Tuning a minibinder for a KilA-N domain protein

The starting design is a helical minibinder of 93 residues that rests mainly through its second and third helices on a largely hydrophobic surface of its target, a KilA-N DNA-binding domain-containing protein from Bacteria candidate phyla. Every structure and outcome here is a computer prediction, with no binding measured.

The target sequence, which may be one domain of the protein: MQKSPVPTELIEEMIYLLRGRKVLLDFDLAVLYGVPTSRLNEQVKRNIERFPEDFLFRLTQEEHLHLISQNAISKHGGRRKLPYAFTEQGVAMLFIVTLN

The starting binder: EEELAEIFEEILAKYSRRLAGAGNKENLSIAQEILKSFRQNVNLNVDDPEDEERLVEAAVEFFRAALNEGSSSEEVQEAFEDFIEVMKEIASQ

Binder residues L35, F38, F63 and F83 gather around target F95, while binder L55 and V56 cover target I96. Salt bridges join binder E52 to target R50 and binder R64 to target E88. Each candidate carries substitutions chosen by a script and is compared with the working design, the best one up to that point.

What does L55M/L67P do in helix 3, where binder L55 lies against target I96 and binder L67 grazes target I11? The candidate underperforms the starting design in silico and is set aside. It has no reliable placement on the target, possibly because proline, which lacks a backbone NH, disturbs the end of the helix.

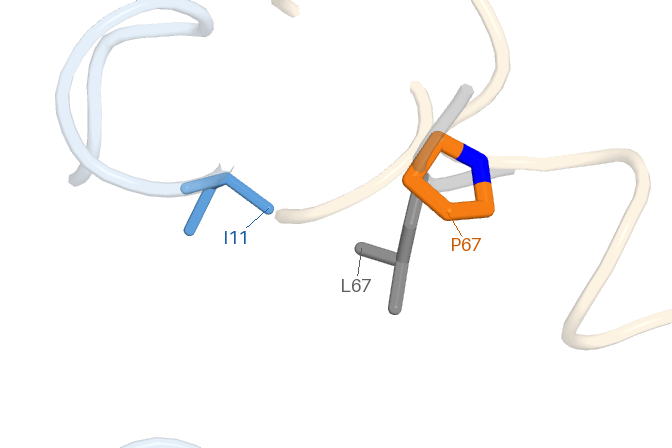
L67P beside target I11, with the old side chain gray, the new one orange and the target's residues blue. In every panel, a dashed line is a polar contact in that particular model; the text follows the consensus of the predictions, so the two can differ.

How does A66L/E69K fare, when binder A66 has no steady contact and binder E69 touches target P7 and T8, hydrogen-bonding to the latter's backbone? Predicted binding is improved, and this becomes the working design. Binder L66 now meets target I11, and binder K69 brushes target E12. Binder R39, L67 and M87 gain contacts with target V35, L24 and F95, respectively. Extra hydrophobic burial and a positive charge near an acidic stretch may both help.

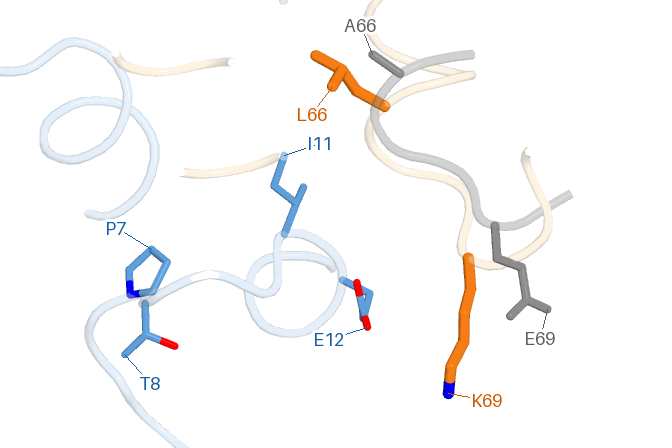
E69K and A66L with target P7, T8, I11 and E12.

What follows from A59R/R64Q, with binder A59 sitting against target A92 and binder R64 salt-bridged to target E88? The result is a large predicted loss, and the working design stands. No dependable pose emerges. Arginine probably crowds a snug hydrophobic site, while glutamine cannot supply the charge for the salt bridge.

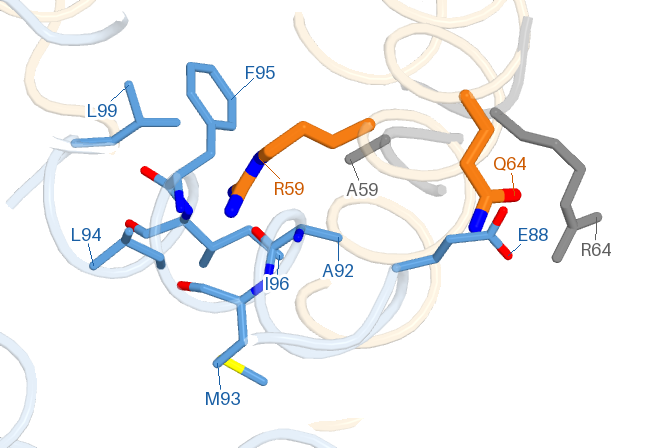
A59R and R64Q laid onto the earlier pose, near target E88, A92, F95 and I96.

Does K25L/L35A change anything, given that binder K25 touches target L10 and binder L35 nestles among target L32, Y33 and F95? The candidate is predicted to bind far more weakly and is dropped. Its position is uncertain, but alanine would be expected to leave a hollow where leucine fills the hydrophobic cluster.

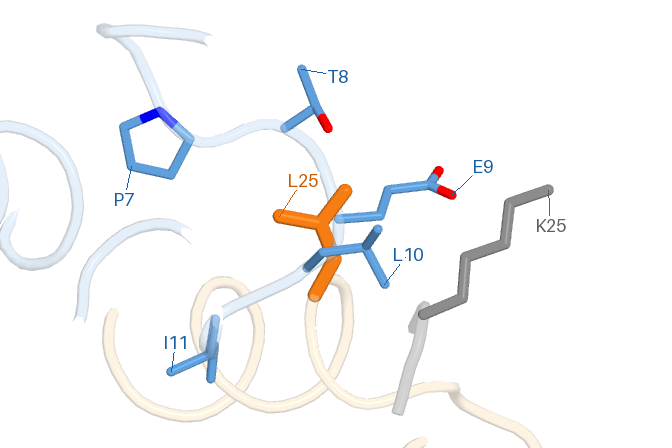
K25L laid onto the earlier pose, beside target P7 through I11.

And K25N/Q32I, which replaces the same lysine on target L10 along with binder Q32, a residue that rests on target L32 and hydrogen-bonds to the backbone of target V31? Predicted binding is reduced, so neither substitution stays. Binder N25 makes a backbone hydrogen bond to target T8, and binder I32 still touches target L32 but cannot keep glutamine's hydrogen bond. That may contribute, as may the loss of the backbone bond between binder L44 and target L99.

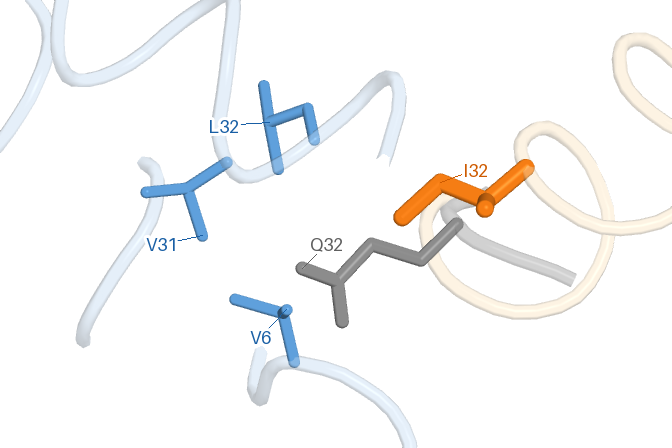
Q32I with target V6, V31 and L32.

What comes of E52D/D82A, where binder E52 pairs with target R50 and binder D82, in helix 4, has no steady partner on the target? It outperforms the working design in silico and takes its place. Binder D52 keeps the salt bridge, and binder A82 still makes no steady contact. Elsewhere, binder N27 gains hydrogen bonds to the backbone of target E9 and I11, while binder K25, V56 and M87 lose some packing. The contacts at the substituted sites do not explain the gain.

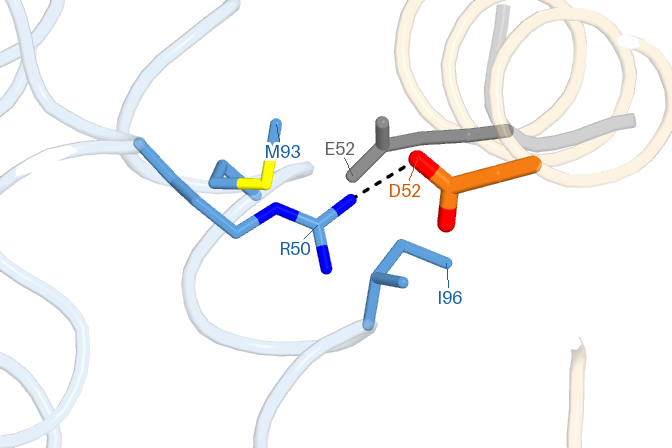
E52D with target R50, M93 and I96.

How about N27L/D52E? Binder N27 holds the backbone of target E9 and I11 and hydrogen-bonds to target E12, and binder D52 pairs with target R50. The candidate is predicted to bind more weakly and is not kept. Binder E52 retains the salt bridge, but binder L27 has no steady contact, and its neighbor L28 loses contacts with target E9, L10 and L32. Loosening of this edge is the likelier cause.

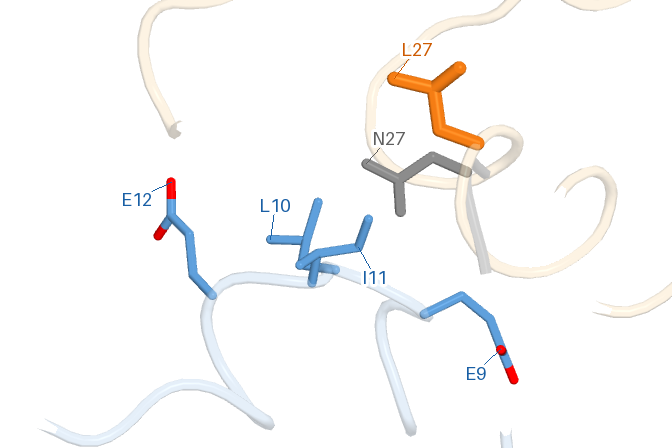
N27L with target E9, L10, I11 and E12.

What is the effect of K25P/L55Q, with binder K25 now just brushing target L10 and binder L55 covering target I96? Predicted binding is greatly reduced, leaving the working design in place. The binder shifts: its P25 has no steady contact, its Q55 still meets target I96, and its N27 lets go of target E9 and I11. A polar amide probably suits isoleucine poorly, and proline may constrain the loop leading into helix 2.

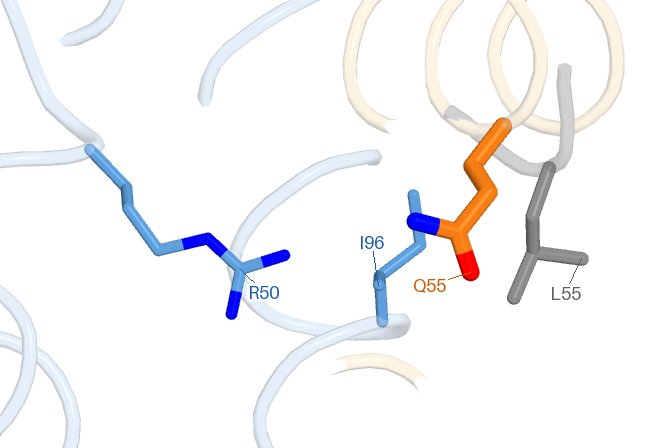
L55Q with target R50 and I96.

Where does Q32R/L35M lead, when binder Q32 bonds to the backbone of target V31 and binder L35 fits among target L32, Y33 and F95? It underperforms by a wide margin in silico and is discarded. With no trustworthy pose, the reason is a guess: long, flexible side chains may fit this stretch of helix 2 less neatly.

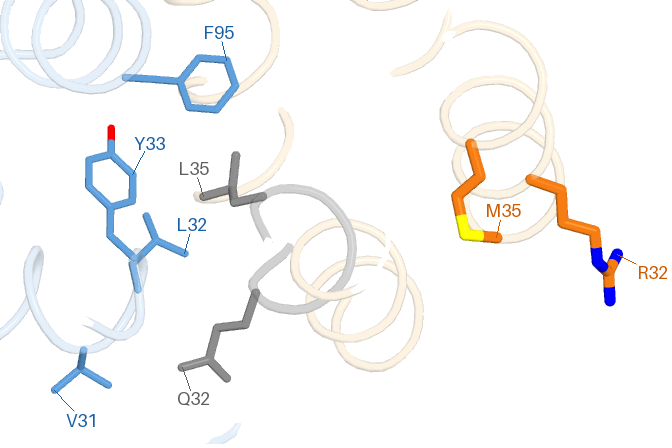
L35M and Q32R laid onto the earlier pose, with target V31, L32, Y33 and F95.

What happens with F38I/D52A, which alters binder F38, lying on target F95, and binder D52, paired with target R50? A large predicted loss rules it out. The pose moves, with binder I38 still on target F95, binder A52 skimming target I96, and binder N27 losing its hold on target E9 and I11. Removing the salt bridge and an aromatic ring plausibly lets the binder slide.

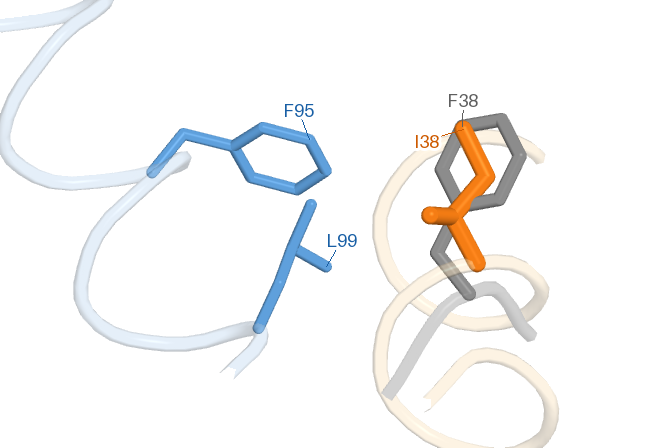
F38I with target F95 and L99.

How does Q32R/L35S compare, given that binder Q32 and L35 together cover target V31, L32, Y33 and F95? This candidate is predicted to bind much more weakly than the working design, which stays. It cannot be placed with confidence. Serine is probably too small and polar for the cluster, although the arginine could also be responsible.

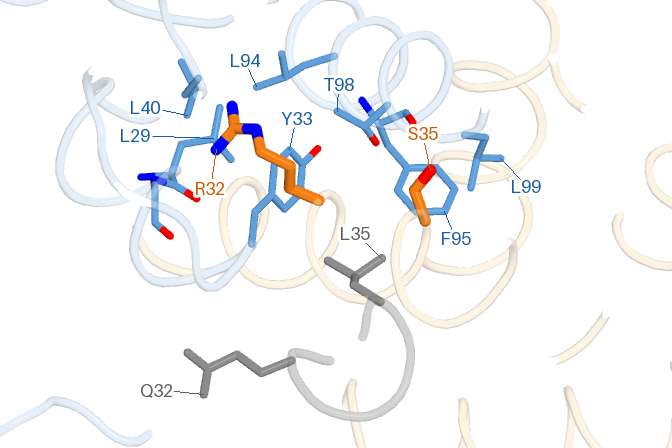
L35S and Q32R laid onto the earlier pose, near target L29, Y33, F95 and L99.

What about E26F/A59I, where binder E26 lies near the like charge of target E9 and binder A59 now touches target I96? Predicted binding is sharply reduced, and the pair is dropped. No clear pose forms. Any relief of charge repulsion may be outweighed by crowding at binder position 59, a reading that also fits the earlier arginine there.

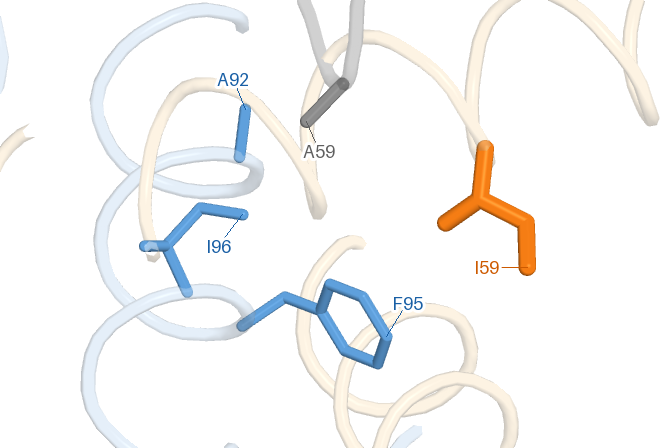
A59I laid onto the earlier pose, with target A92, F95 and I96.

Does F38S/N43G make a difference, with binder F38 against target F95 and binder N43 lightly touching target L99 and N100? It brings a large predicted loss and is not carried forward. The binder's placement becomes unreliable. Serine presumably uncovers target F95, and glycine may slacken the loop after helix 2.

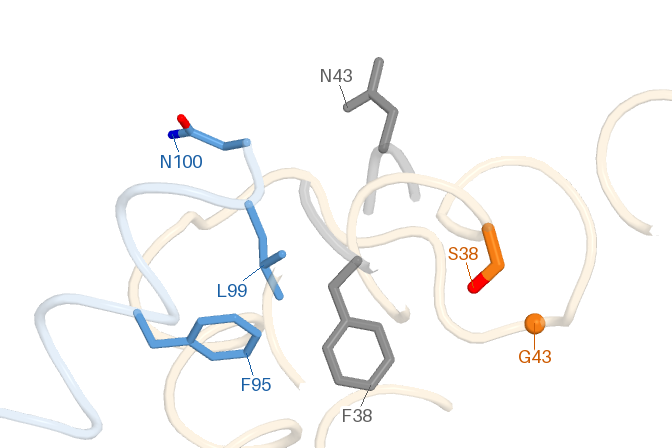
F38S and N43G laid onto the earlier pose, with target F95, L99 and N100.

What does L44Y/M87F do around target L99, which shares a backbone hydrogen bond with binder L44 and is grazed by binder M87? The candidate falls far short in silico, so the working design holds. Its pose is unresolved. The hydrogen bond needs no particular side chain, which suggests that the aromatic rings may be too bulky here.

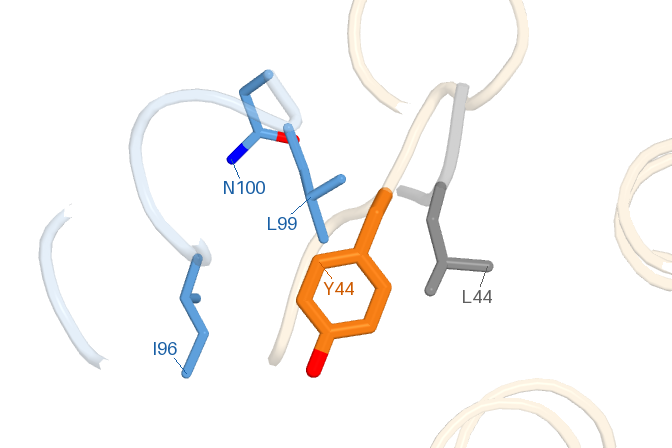
L44Y with target I96, L99 and N100.

How does L28V/Q32N turn out? Binder L28 contacts target T8 through I11, M14 and L32, and binder Q32 reaches the backbone of target V31. Binding is predicted to be far weaker, and both substitutions are rejected. No convincing pose is found. Each keeps its chemical character but is a carbon shorter, so lost reach is a reasonable explanation.

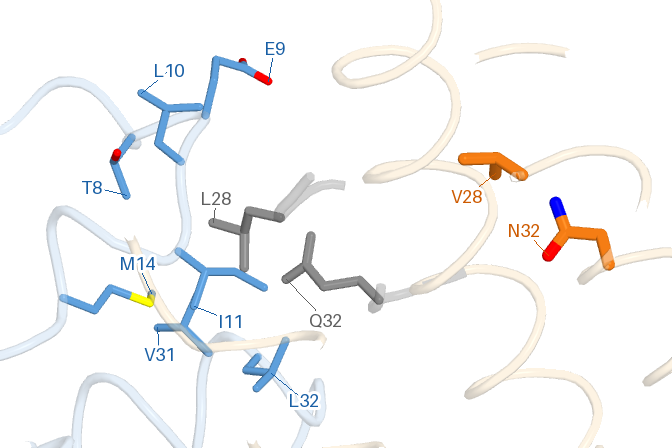
L28V and Q32N laid onto the earlier pose, with target T8 through I11, M14, V31 and L32.

And Q32R/L44W, at binder residues that hydrogen-bond to the backbone of target V31 and L99, respectively? The predicted loss is large, and the working design is retained. The model settles on no reliable arrangement. Tryptophan may crowd the loop, and arginine may fit glutamine's site poorly, though neither is tested alone.

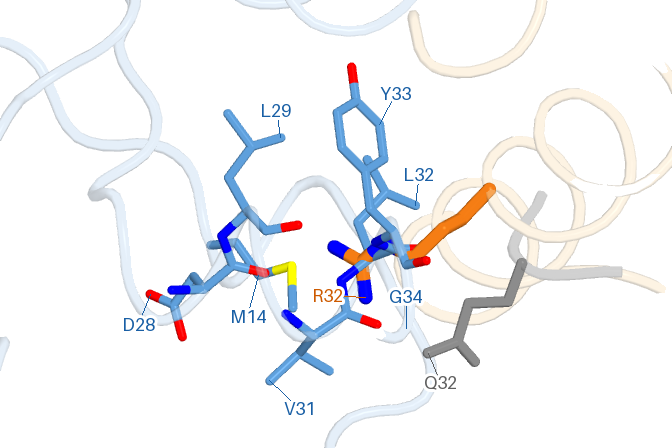
Q32R laid onto the earlier pose, near target D28, V31, L32 and Y33.

What results from V60A/L67F, with binder V60 resting on target Q89 and A92, and binder L67 tucked among target I11, I15 and L24? It underperforms heavily in silico and is set aside. Its contacts cannot be read with confidence. Alanine may leave a gap, while phenylalanine may overfill a site that accommodates leucine.

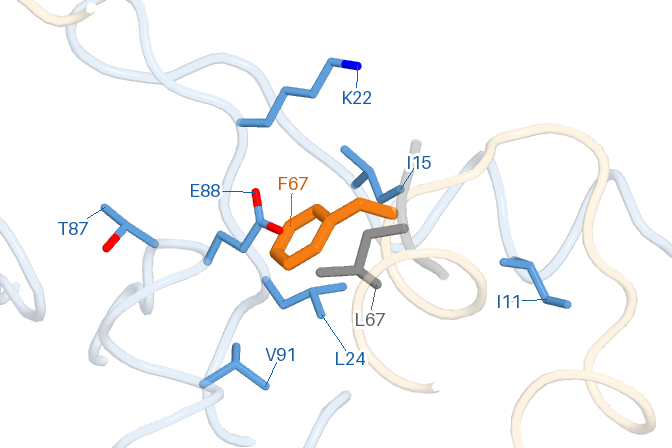
L67F near target I11, I15, L24 and V91.

How does D52E/F83M fare, when binder D52 pairs with target R50 and binder F83 leans on target F95? It is predicted to bind much more tightly and becomes the working design. Binder E52 keeps the salt bridge and adds contact with target M93, while binder M83 stays on target F95. Binder F38 and L44 now press against target L99, and the backbone of binder V46 bonds to target R50, although binder N27 loses its hydrogen bonds. Flexible methionine may let the cluster settle closer, with glutamate's extra reach perhaps helping, but their shares cannot be separated.

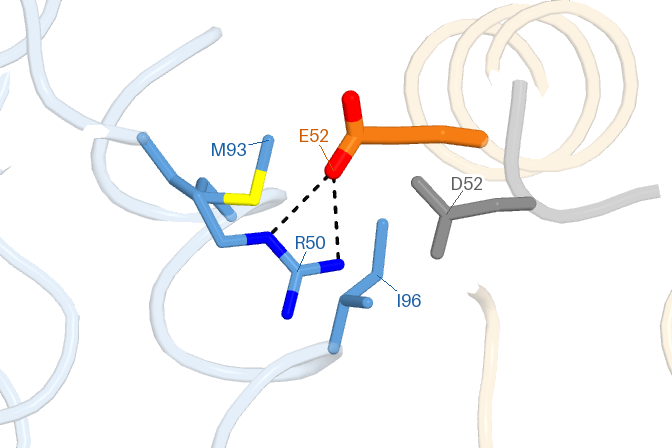
D52E with target R50, M93 and I96.

That candidate is the best overall and far outperforms the start in silico, with a confidently modelled interface. It carries A66L/E69K/D82A/F83M, binder position 52 having returned to glutamate.

Its sequence: EEELAEIFEEILAKYSRRLAGAGNKENLSIAQEILKSFRQNVNLNVDDPEDEERLVEAAVEFFRALLNKGSSSEEVQEAFEAMIEVMKEIASQ

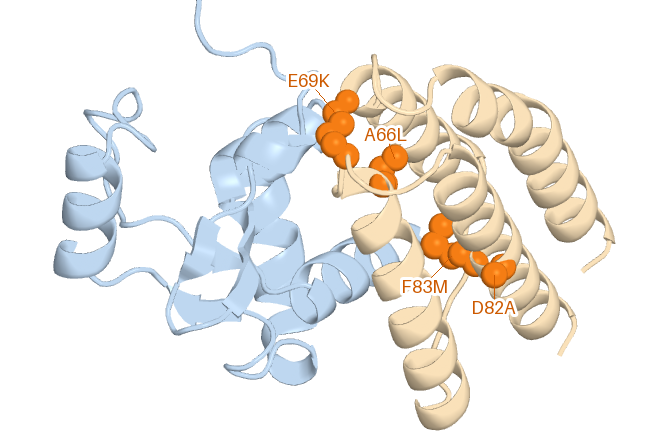
The whole final complex, with the target pale blue, the binder pale orange and side chains that differ from the start as orange spheres.

The predictions favor a binder that wraps target F95, I96 and L99 in closely fitted hydrophobic side chains: leucine at binder positions 35, 44 and 55, phenylalanine at 38 and 63, methionine at 83 and 87, valine at 56 and a small alanine nearby at 59. Leucines at binder positions 28 and 67 cover the patch around target I11, and leucine at 66 with lysine at 69 is favored as a pair. Around this core, the preferred polar links are an acid at binder position 52 for target R50, binder R64 for target E88, and binder Q32 for the backbone of target V31.

Because the substitutions come in pairs, warnings about single positions remain inferences. On the binder, the predictions argue against added bulk at 44 and 59, proline or phenylalanine at 67, smaller side chains at 28 and 60, smaller or polar ones at 35 and 38, a polar one at 55, replacing Q32, and giving up either salt bridge.